# Computed interface of a helical minibinder on a ferredoxin subunit

## The target and its site

The target was the ferredoxin subunit of a non-heme iron oxygenase from Pseudomonadota, possibly a single domain of it. Such subunits pass electrons to their oxygenase partner through an iron-sulfur cluster.

Target sequence: MDNLISLCAEADVPSDAGLRVDLPGRPSLAVFRLDDTFHVIDDTCTHGLASLCDGYVEDGTVECPLHAGKFCIKTGAAIDGPVDTPVQVYPSQVVSGRICISNESLRTTE

The binder was a 68-residue minibinder that met the target with two helices.

Starting binder sequence: SEAERRRRLLRRLRWFDRQLRLERERFEAAMRKYAGDGEMRRESRERYLENRRILEAGAREVERKLAQ

The site combined acidic residues (Asp16, Asp54, Glu58, Asp59, Glu63) with less polar ones (Leu49, Ala50, Tyr56, Pro65, Leu66). In the starting model, helix 1 of the binder supplied Arg8, Arg11, Arg12, Trp15 and Arg26, and helix 2 supplied Asn51, Ile54 and Leu55. Structures and binding outcomes alike were computed by a structure prediction model, not measured. Each mutant was compared with the baseline, the best design up to that point.

## Helix 2 and the upper face of helix 1

The first mutant carried tyrosine in place of Ser44, a helix 2 residue with no lasting contact to the target. In this variant, the predicted interaction with the target was preserved, and the baseline stayed as it was. Tyr44 found no lasting contact either, which probably explains the small effect.

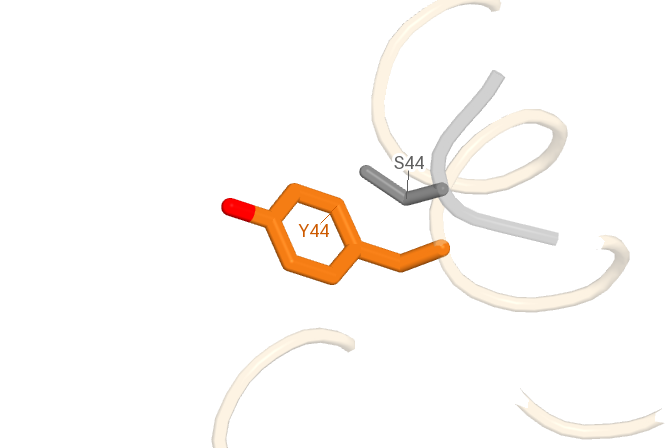
Close-up of tyrosine in place of Ser44, with the old side chain gray and the new one orange; no target residue, which would be blue, was close enough to be drawn. The close-ups each come from a single predicted structure, whose polar contacts are dashed; the text counts only contacts that most of the models share.

The next mutant combined lysine in place of Arg8, tyrosine in place of Trp15 and aspartate in place of Asn51. Arg8 had paired with target Glu58 and Asp59; Trp15 had hydrogen-bonded to the backbone of Asp54 and lain against Gly55, Tyr56 and Pro65; Asn51 had touched Leu66. Upon these replacements, the complex was predicted to form less readily, and the baseline was kept. The binder was no longer placed with confidence, so new contacts could not be read. Aspartate beside nonpolar Leu66 was a plausible contributor, though the three effects could not be separated.

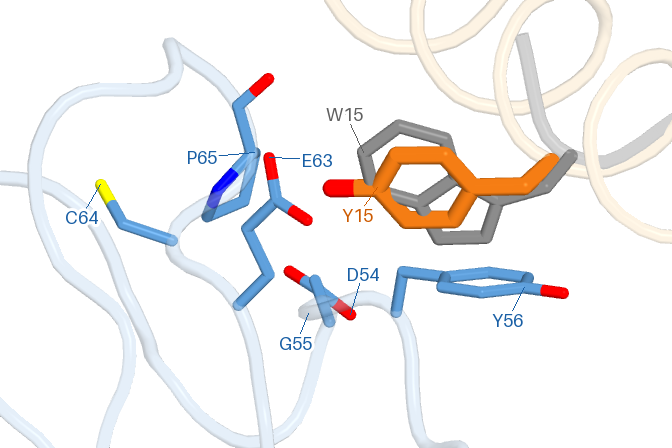
Close-up of tyrosine in place of Trp15, laid onto the earlier design's pose, with target residues including Asp54, Gly55, Tyr56 and Pro65.

Another mutant had glycine in place of Ala3, glutamate in place of Leu10 and tyrosine in place of Trp15. Ala3 and Leu10 had made no lasting contact, whereas Trp15 sat against Gly55, Tyr56 and Pro65. The three replacements likely made a looser binder than the baseline, according to the model, and the baseline stood. The pose was again uncertain. The smaller ring at position 15 may have covered less of the surface, but the other two changes could also have contributed.

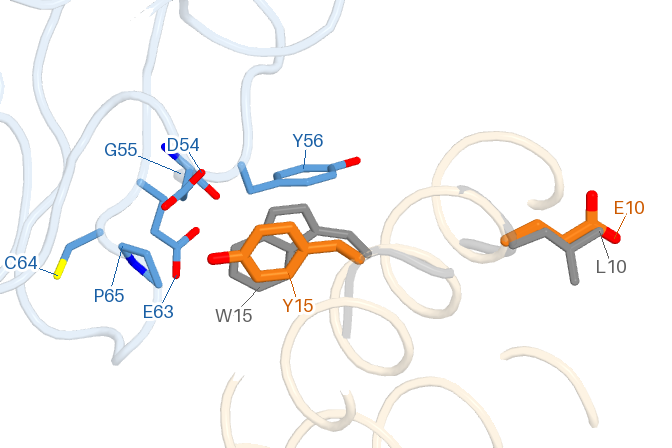
Close-up of tyrosine in place of Trp15 and glutamate in place of Leu10, laid onto the earlier design's pose, with target residues including Asp54, Gly55, Tyr56 and Pro65.

Three helix 1 arginines were then replaced together: lysine in place of Arg12, phenylalanine in place of Arg18 and methionine in place of Arg26. Arg12 had rested on Tyr56 and paired with Glu63, Arg18 had only grazed Asp54, and Arg26 had formed a salt bridge with Asp54. With these changes, the binder was predicted to bind the target less readily, so the baseline was retained. No reliable contacts emerged. Two positive charges were lost near Asp54, a likely but unisolated cause.

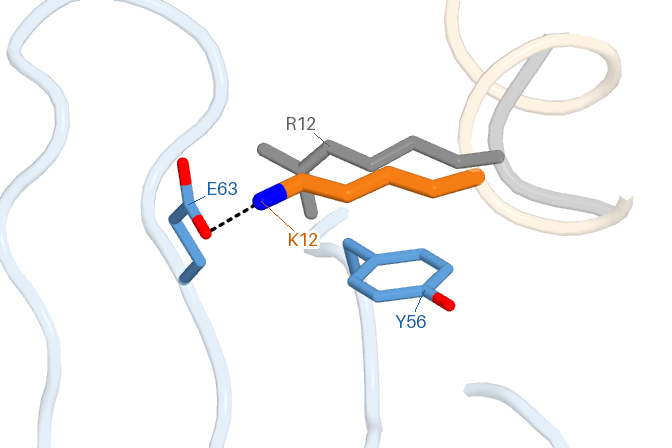
Close-up of lysine in place of Arg12, with target residues Tyr56 and Glu63.

A further mutant joined lysine in place of Arg11, tyrosine in place of Trp15 and alanine in place of Ser44. Arg11 had contacted Tyr56, hydrogen-bonded to it and to the backbone of Val57, and paired with Glu58; Trp15 had its contacts around Gly55, and Ser44 had none. This variant looked like a worse binder than the baseline by prediction, and the baseline did not change. Its placement was too uncertain to assign contacts. Loss of the larger tryptophan ring was one possible reason.

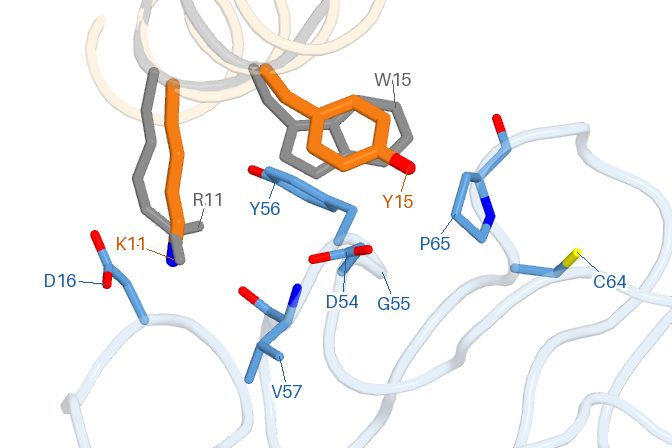
Close-up of tyrosine in place of Trp15 and lysine in place of Arg11, laid onto the earlier design's pose, with target residues including Asp16, Gly55, Tyr56 and Val57.

Next came methionine in place of Arg11, leucine in place of Arg12 and tryptophan in place of Leu55. The two arginines had paired with Glu58 and Glu63 while both touched Tyr56; Leu55 had met Leu66. In this variant, the predicted interaction with the target was weakened, and the baseline remained. The model gave no dependable pose. Methionine and leucine carry no charge to answer the two glutamates, which probably mattered, although the change at position 55 was not tested separately.

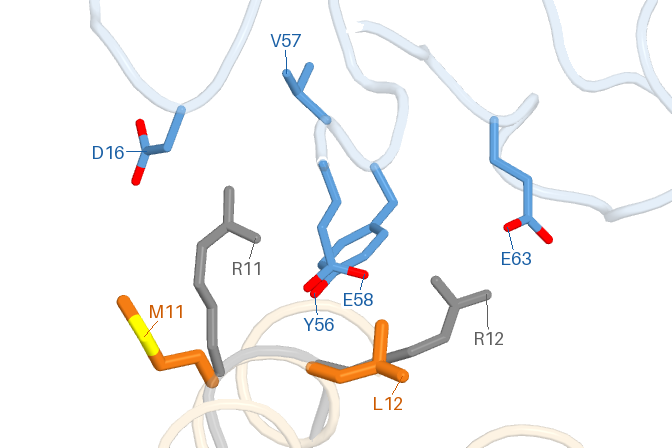
Close-up of methionine in place of Arg11 and leucine in place of Arg12, laid onto the earlier design's pose, with target residues including Tyr56, Glu58 and Glu63.

## Positions 8 and 11 beside the acidic strands

The following mutant held lysine in place of Arg11, valine in place of Arg47 and phenylalanine in place of Asn51. Arg11 had engaged Tyr56, Val57 and Glu58, Arg47 had no lasting contact, and Asn51 had touched Leu66. Upon these replacements, the complex was predicted to form more readily, and this mutant became the baseline. Lys11 now paired with both Asp16 and Glu58, while keeping Tyr56 and the backbone of Val57. Phe51 stayed on Leu66, where a nonpolar ring plausibly suited the surface better than a polar amide. Val47 gained no lasting contact, and the separate contributions were not resolved.

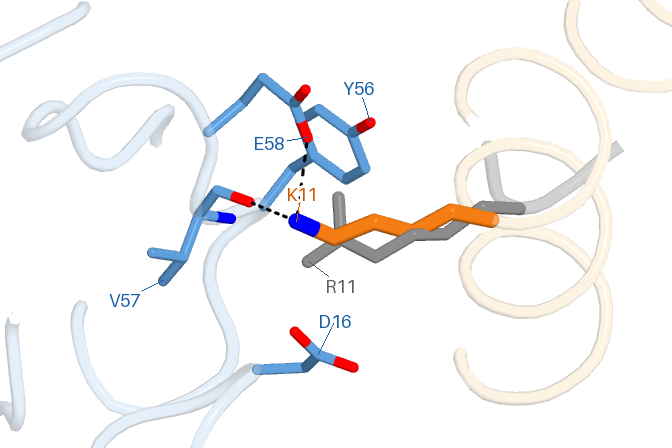
Close-up of lysine in place of Arg11, with target residues Asp16, Tyr56, Val57 and Glu58.

One mutant changed only Arg8, to lysine. The arginine had lain against Glu58 and paired with Glu58 and Asp59. The replacement likely made the binder neither tighter nor looser than the baseline in the model's estimate, and the baseline was unchanged. Lys8 kept its contact with Glu58 and its salt bridge with Asp59, while neighbouring Arg7 took up a salt bridge with Glu58. The positive charge facing this acidic pair was thus conserved, the likely reason for the tie.

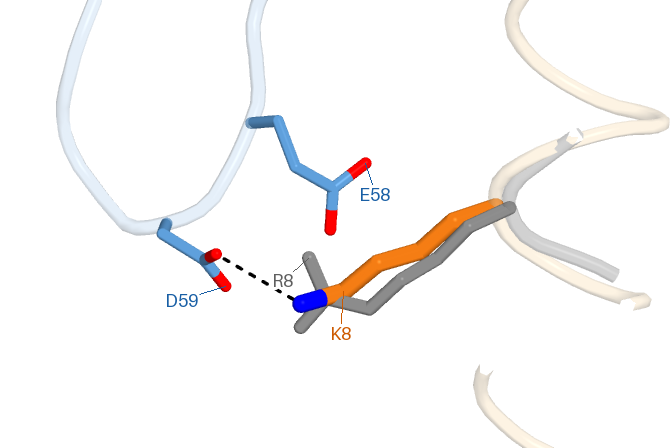
Close-up of lysine in place of Arg8, with target residues Glu58 and Asp59.

Arginine in place of Lys11 was then combined with aspartate in place of Glu23 and leucine in place of Phe51. Lys11 had paired with Asp16 and Glu58, Glu23 had brushed Leu66, and Phe51 had covered Leu66. So altered, the binder was predicted to bind the target less readily, and the baseline held. Arg11 regained a hydrogen bond to Tyr56 but lost Asp16, Asp23 had no lasting contact, and Leu51 met Pro65 and Leu66 only lightly. The smaller, non-aromatic side chain at 51 may have contributed.

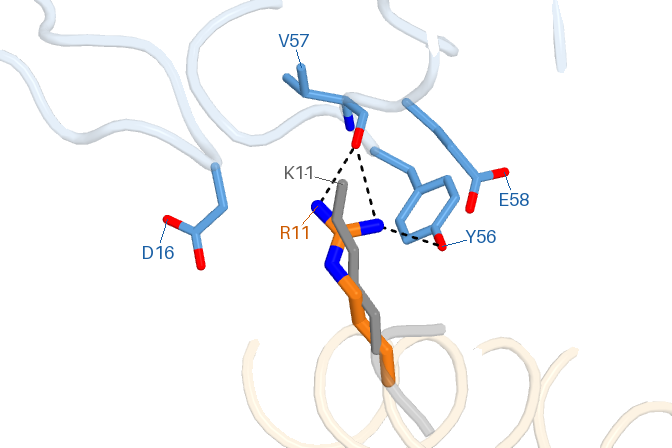
Close-up of arginine in place of Lys11, with target residues Asp16, Tyr56, Val57 and Glu58.

In another mutant, histidine in place of Lys11 accompanied isoleucine in place of Arg12 and alanine in place of Gln19. Lys11 and Arg12 had paired with Asp16, Glu58 and Glu63, and Gln19 had hydrogen-bonded to the backbone of Asp54. This variant looked like a far worse binder than the baseline in the prediction, which left the baseline in place. Its pose was not reliable. Isoleucine could not replace the charge opposite Glu63, a probable part of the large loss.

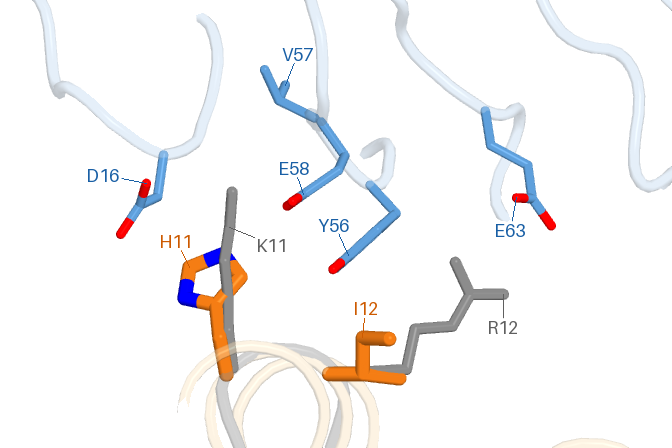
Close-up of histidine in place of Lys11 and isoleucine in place of Arg12, laid onto the earlier design's pose, with target residues including Asp16, Tyr56, Glu58 and Glu63.

## Trp15, Gln19 and position 51

The next mutant brought lysine in place of Arg12, phenylalanine in place of Trp15 and tyrosine in place of Phe51. Arg12 had contacted Tyr56 and Glu63; Trp15 had hydrogen-bonded to the backbone of Asp54 and Gly55 and covered Gly55, Tyr56 and Pro65; Phe51 had rested on Leu66. The predicted interaction with the target was weakened, and the baseline persisted. Lys12 kept both of its partners and Tyr51 kept Leu66, with Ile54 now touching Leu66 as well. Phe15 still covered the same surface but lost the backbone hydrogen bonds, which a phenyl ring cannot make. That loss was the most visible difference.

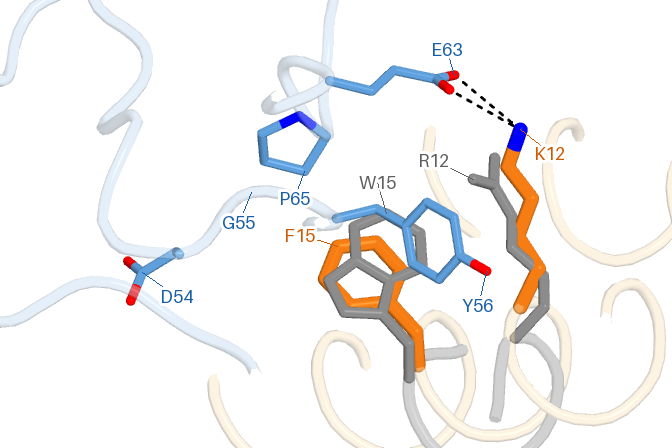
Close-up of phenylalanine in place of Trp15 and lysine in place of Arg12, with target residues including Asp54, Gly55, Tyr56 and Glu63.

Tyrosine in place of Arg8, methionine in place of Trp15 and lysine in place of Gln19 were tested together. These positions had served the Glu58 and Asp59 pair, the Gly55 to Pro65 surface and the backbone of Asp54, respectively. Upon these replacements, the complex was predicted to form far less readily, and the baseline was not displaced. No trustworthy contacts remained. The charge at 8 and the aromatic ring at 15 were both gone, and either loss could have weighed heavily.

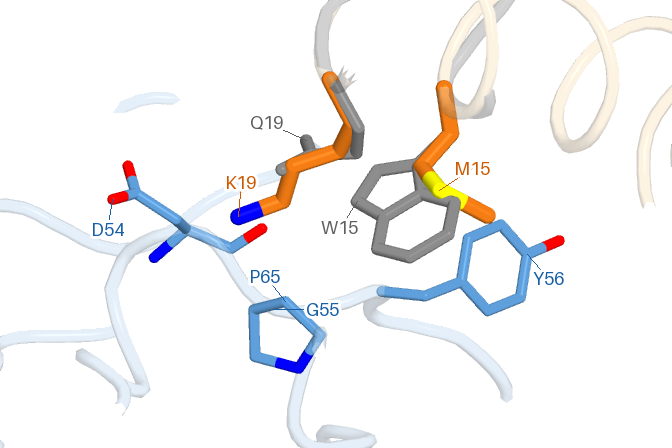
Close-up of methionine in place of Trp15 and lysine in place of Gln19, laid onto the earlier design's pose, with target residues Asp54, Gly55, Tyr56 and Pro65.

A separate mutant had arginine in place of Gln19, phenylalanine in place of Leu22 and tryptophan in place of Phe51. Gln19 had hydrogen-bonded to the backbone of Asp54, Leu22 had just reached Asp54, and Phe51 had covered Leu66. The set likely made a looser binder than the baseline, as modelled, and the baseline stood. The pose was unsettled, so the contacts did not show which replacement was responsible.

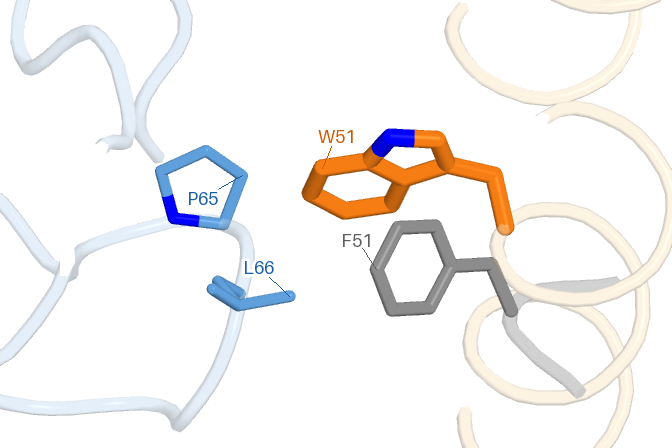
Close-up of tryptophan in place of Phe51, with target residues Pro65 and Leu66.

## The surroundings of Asp54

Three acidic side chains were introduced at once: glutamate in place of Lys11, glutamate in place of Gln19 and aspartate in place of Glu23. Lys11 had paired with Asp16 and Glu58, Gln19 had bonded to the backbone of Asp54, and Glu23 had grazed Leu66. With them, the binder was predicted to bind the target far less readily, and the baseline was retained. No confident placement survived. Repulsion between Glu11 and the target's Asp16 and Glu58 was a likely factor.

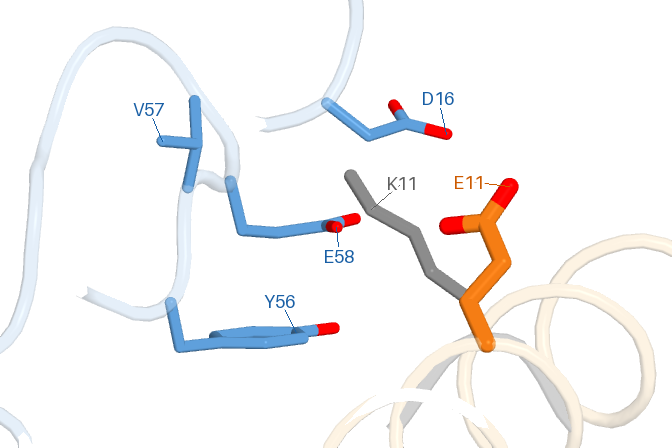
Close-up of glutamate in place of Lys11, laid onto the earlier design's pose, with target residues Asp16, Tyr56, Val57 and Glu58.

Lysine in place of Leu22 was examined alone; the leucine had made only slight contact with Asp54. This variant looked like neither a better nor a worse binder than the baseline by prediction, and the baseline carried on. Lys22 formed a salt bridge with Asp54, but Gln19 lost its hydrogen bond there and Arg26 lost its salt bridge. The new contact apparently substituted for the old ones.

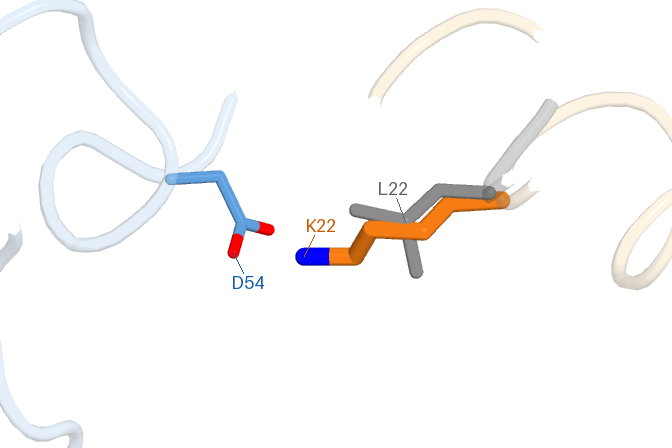
Close-up of lysine in place of Leu22, with target residue Asp54.

Leucine in place of Gln19 was also a single replacement, removing a side chain that had hydrogen-bonded to the backbone of Asp54. In this variant, the predicted interaction with the target was strengthened, and it became the new baseline. Leu19 lay against Asp54, and Phe51 extended its contact to Pro65. Glu23, however, now sat close to Asp54, with like charges facing each other. The added nonpolar contact probably outweighed the lost hydrogen bond.

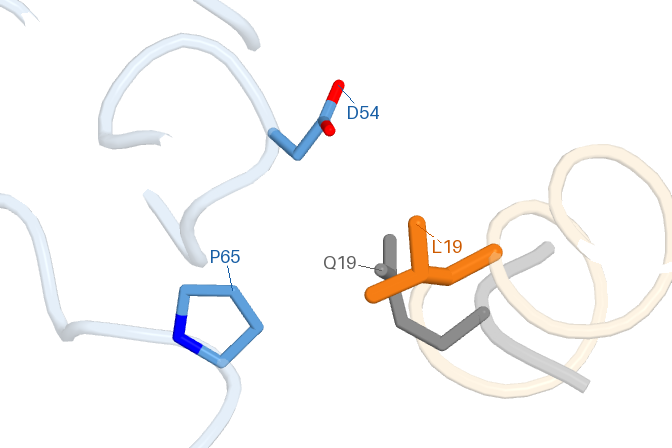
Close-up of leucine in place of Gln19, with target residues Asp54 and Pro65.

## The loops around Leu49 and Pro65

The next mutant combined valine in place of Glu23, tyrosine in place of Phe27 and tyrosine in place of Ser44. Glu23 had faced Asp54 with like charge, while Phe27 and Ser44 had no lasting contact. Upon these replacements, the complex was predicted to form more readily, and the mutant was adopted as the baseline. Val23 and Tyr44 settled on Leu49, and Tyr27 reached it lightly. Arg26 and Val47 also contacted Leu49, with Arg26 hydrogen-bonding to its backbone. Removal of the like charge and a fuller nonpolar cover for Leu49 offered a reasonable explanation, shared among the three.

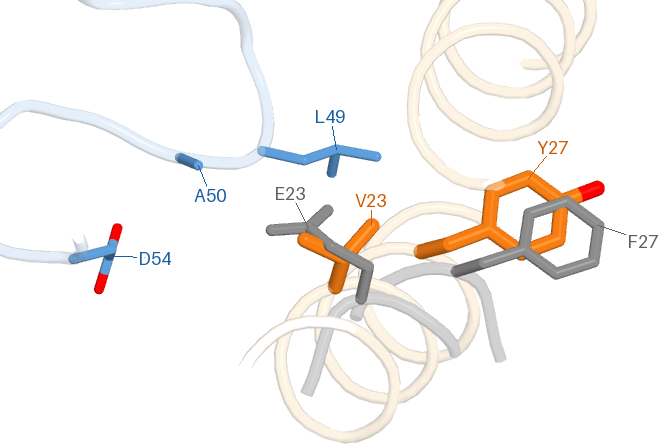
Close-up of valine in place of Glu23 and tyrosine in place of Phe27, with target residues Leu49, Ala50 and Asp54.

The last mutant carried only tryptophan in place of Phe51, which had touched His47, Leu49, Ala50, Pro65 and Leu66. The replacement likely made a much looser binder than the baseline, the model indicated, and the baseline was kept. Trp51 held Ala50, Pro65 and Leu66 but lost His47 and Leu49; Val23 and Arg26 also lost their contacts with Leu49. The bulkier ring probably fitted this packed region poorly.

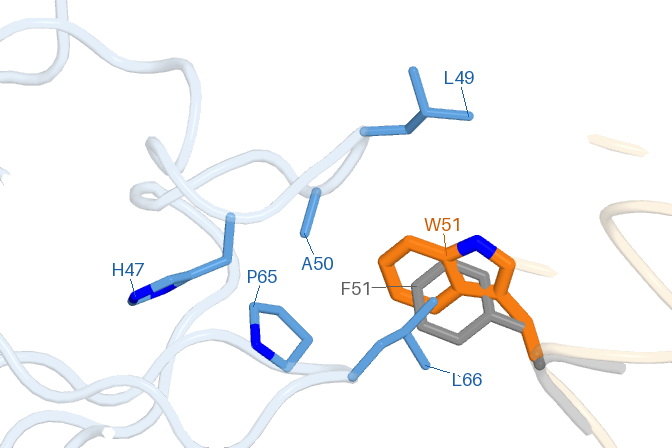
Close-up of tryptophan in place of Phe51, with target residues His47, Leu49, Ala50, Pro65 and Leu66.

The overall best design was therefore the one with Val23, Tyr27 and Tyr44, built on the earlier replacements Lys11, Leu19, Val47 and Phe51. It was predicted to be a far better binder than the starting design, with a confidently modelled interface.

Final binder sequence: SEAERRRRLLKRLRWFDRLLRLVRERYEAAMRKYAGDGEMRREYREVYLEFRRILEAGAREVERKLAQ

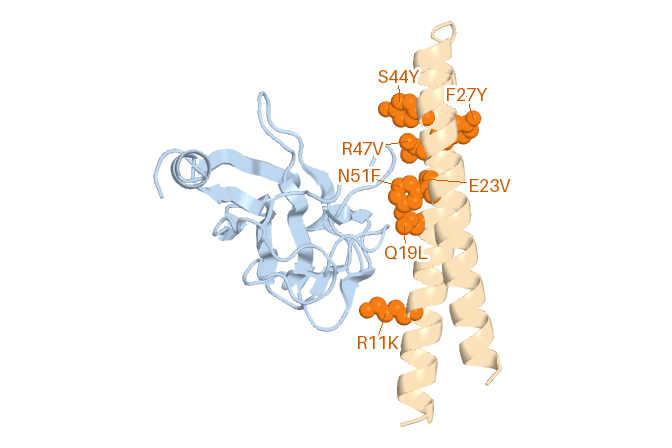
The whole final complex, with the target pale blue, the binder pale orange and the side chains that differ from the start shown as orange spheres.

## What this target wants from a binder

The predictions favored a positively charged edge on helix 1. At position 8, arginine and lysine served equally well opposite Glu58 and Asp59. Position 11 appeared to want a positive charge near Asp16 and Glu58, and lysine was present in the best design; histidine, methionine and glutamate appeared only in weaker mutants. Position 12 favored a basic residue for Tyr56 and Glu63, with arginine kept throughout.

Tryptophan at 15 was the safest choice, since it combined a broad ring with hydrogen bonds to the backbone of Asp54 and Gly55. Tyrosine, phenylalanine and methionine there all accompanied losses, though never as single replacements.

Near Asp54, leucine at 19 was favored on its own evidence, and Arg26 was worth keeping for its salt bridge. Acidic side chains facing the target's acidic residues were best avoided.

Around Leu49, Pro65 and Leu66, the predictions favored a close nonpolar cover from Val23, Tyr44, Val47 and Phe51, although the share of each was mostly unresolved. Phenylalanine suited position 51 in the final arrangement, where tryptophan alone cost a great deal. Filling this surface without overcrowding it, while matching the acidic strands with positive charge, was the pattern the predictions supported.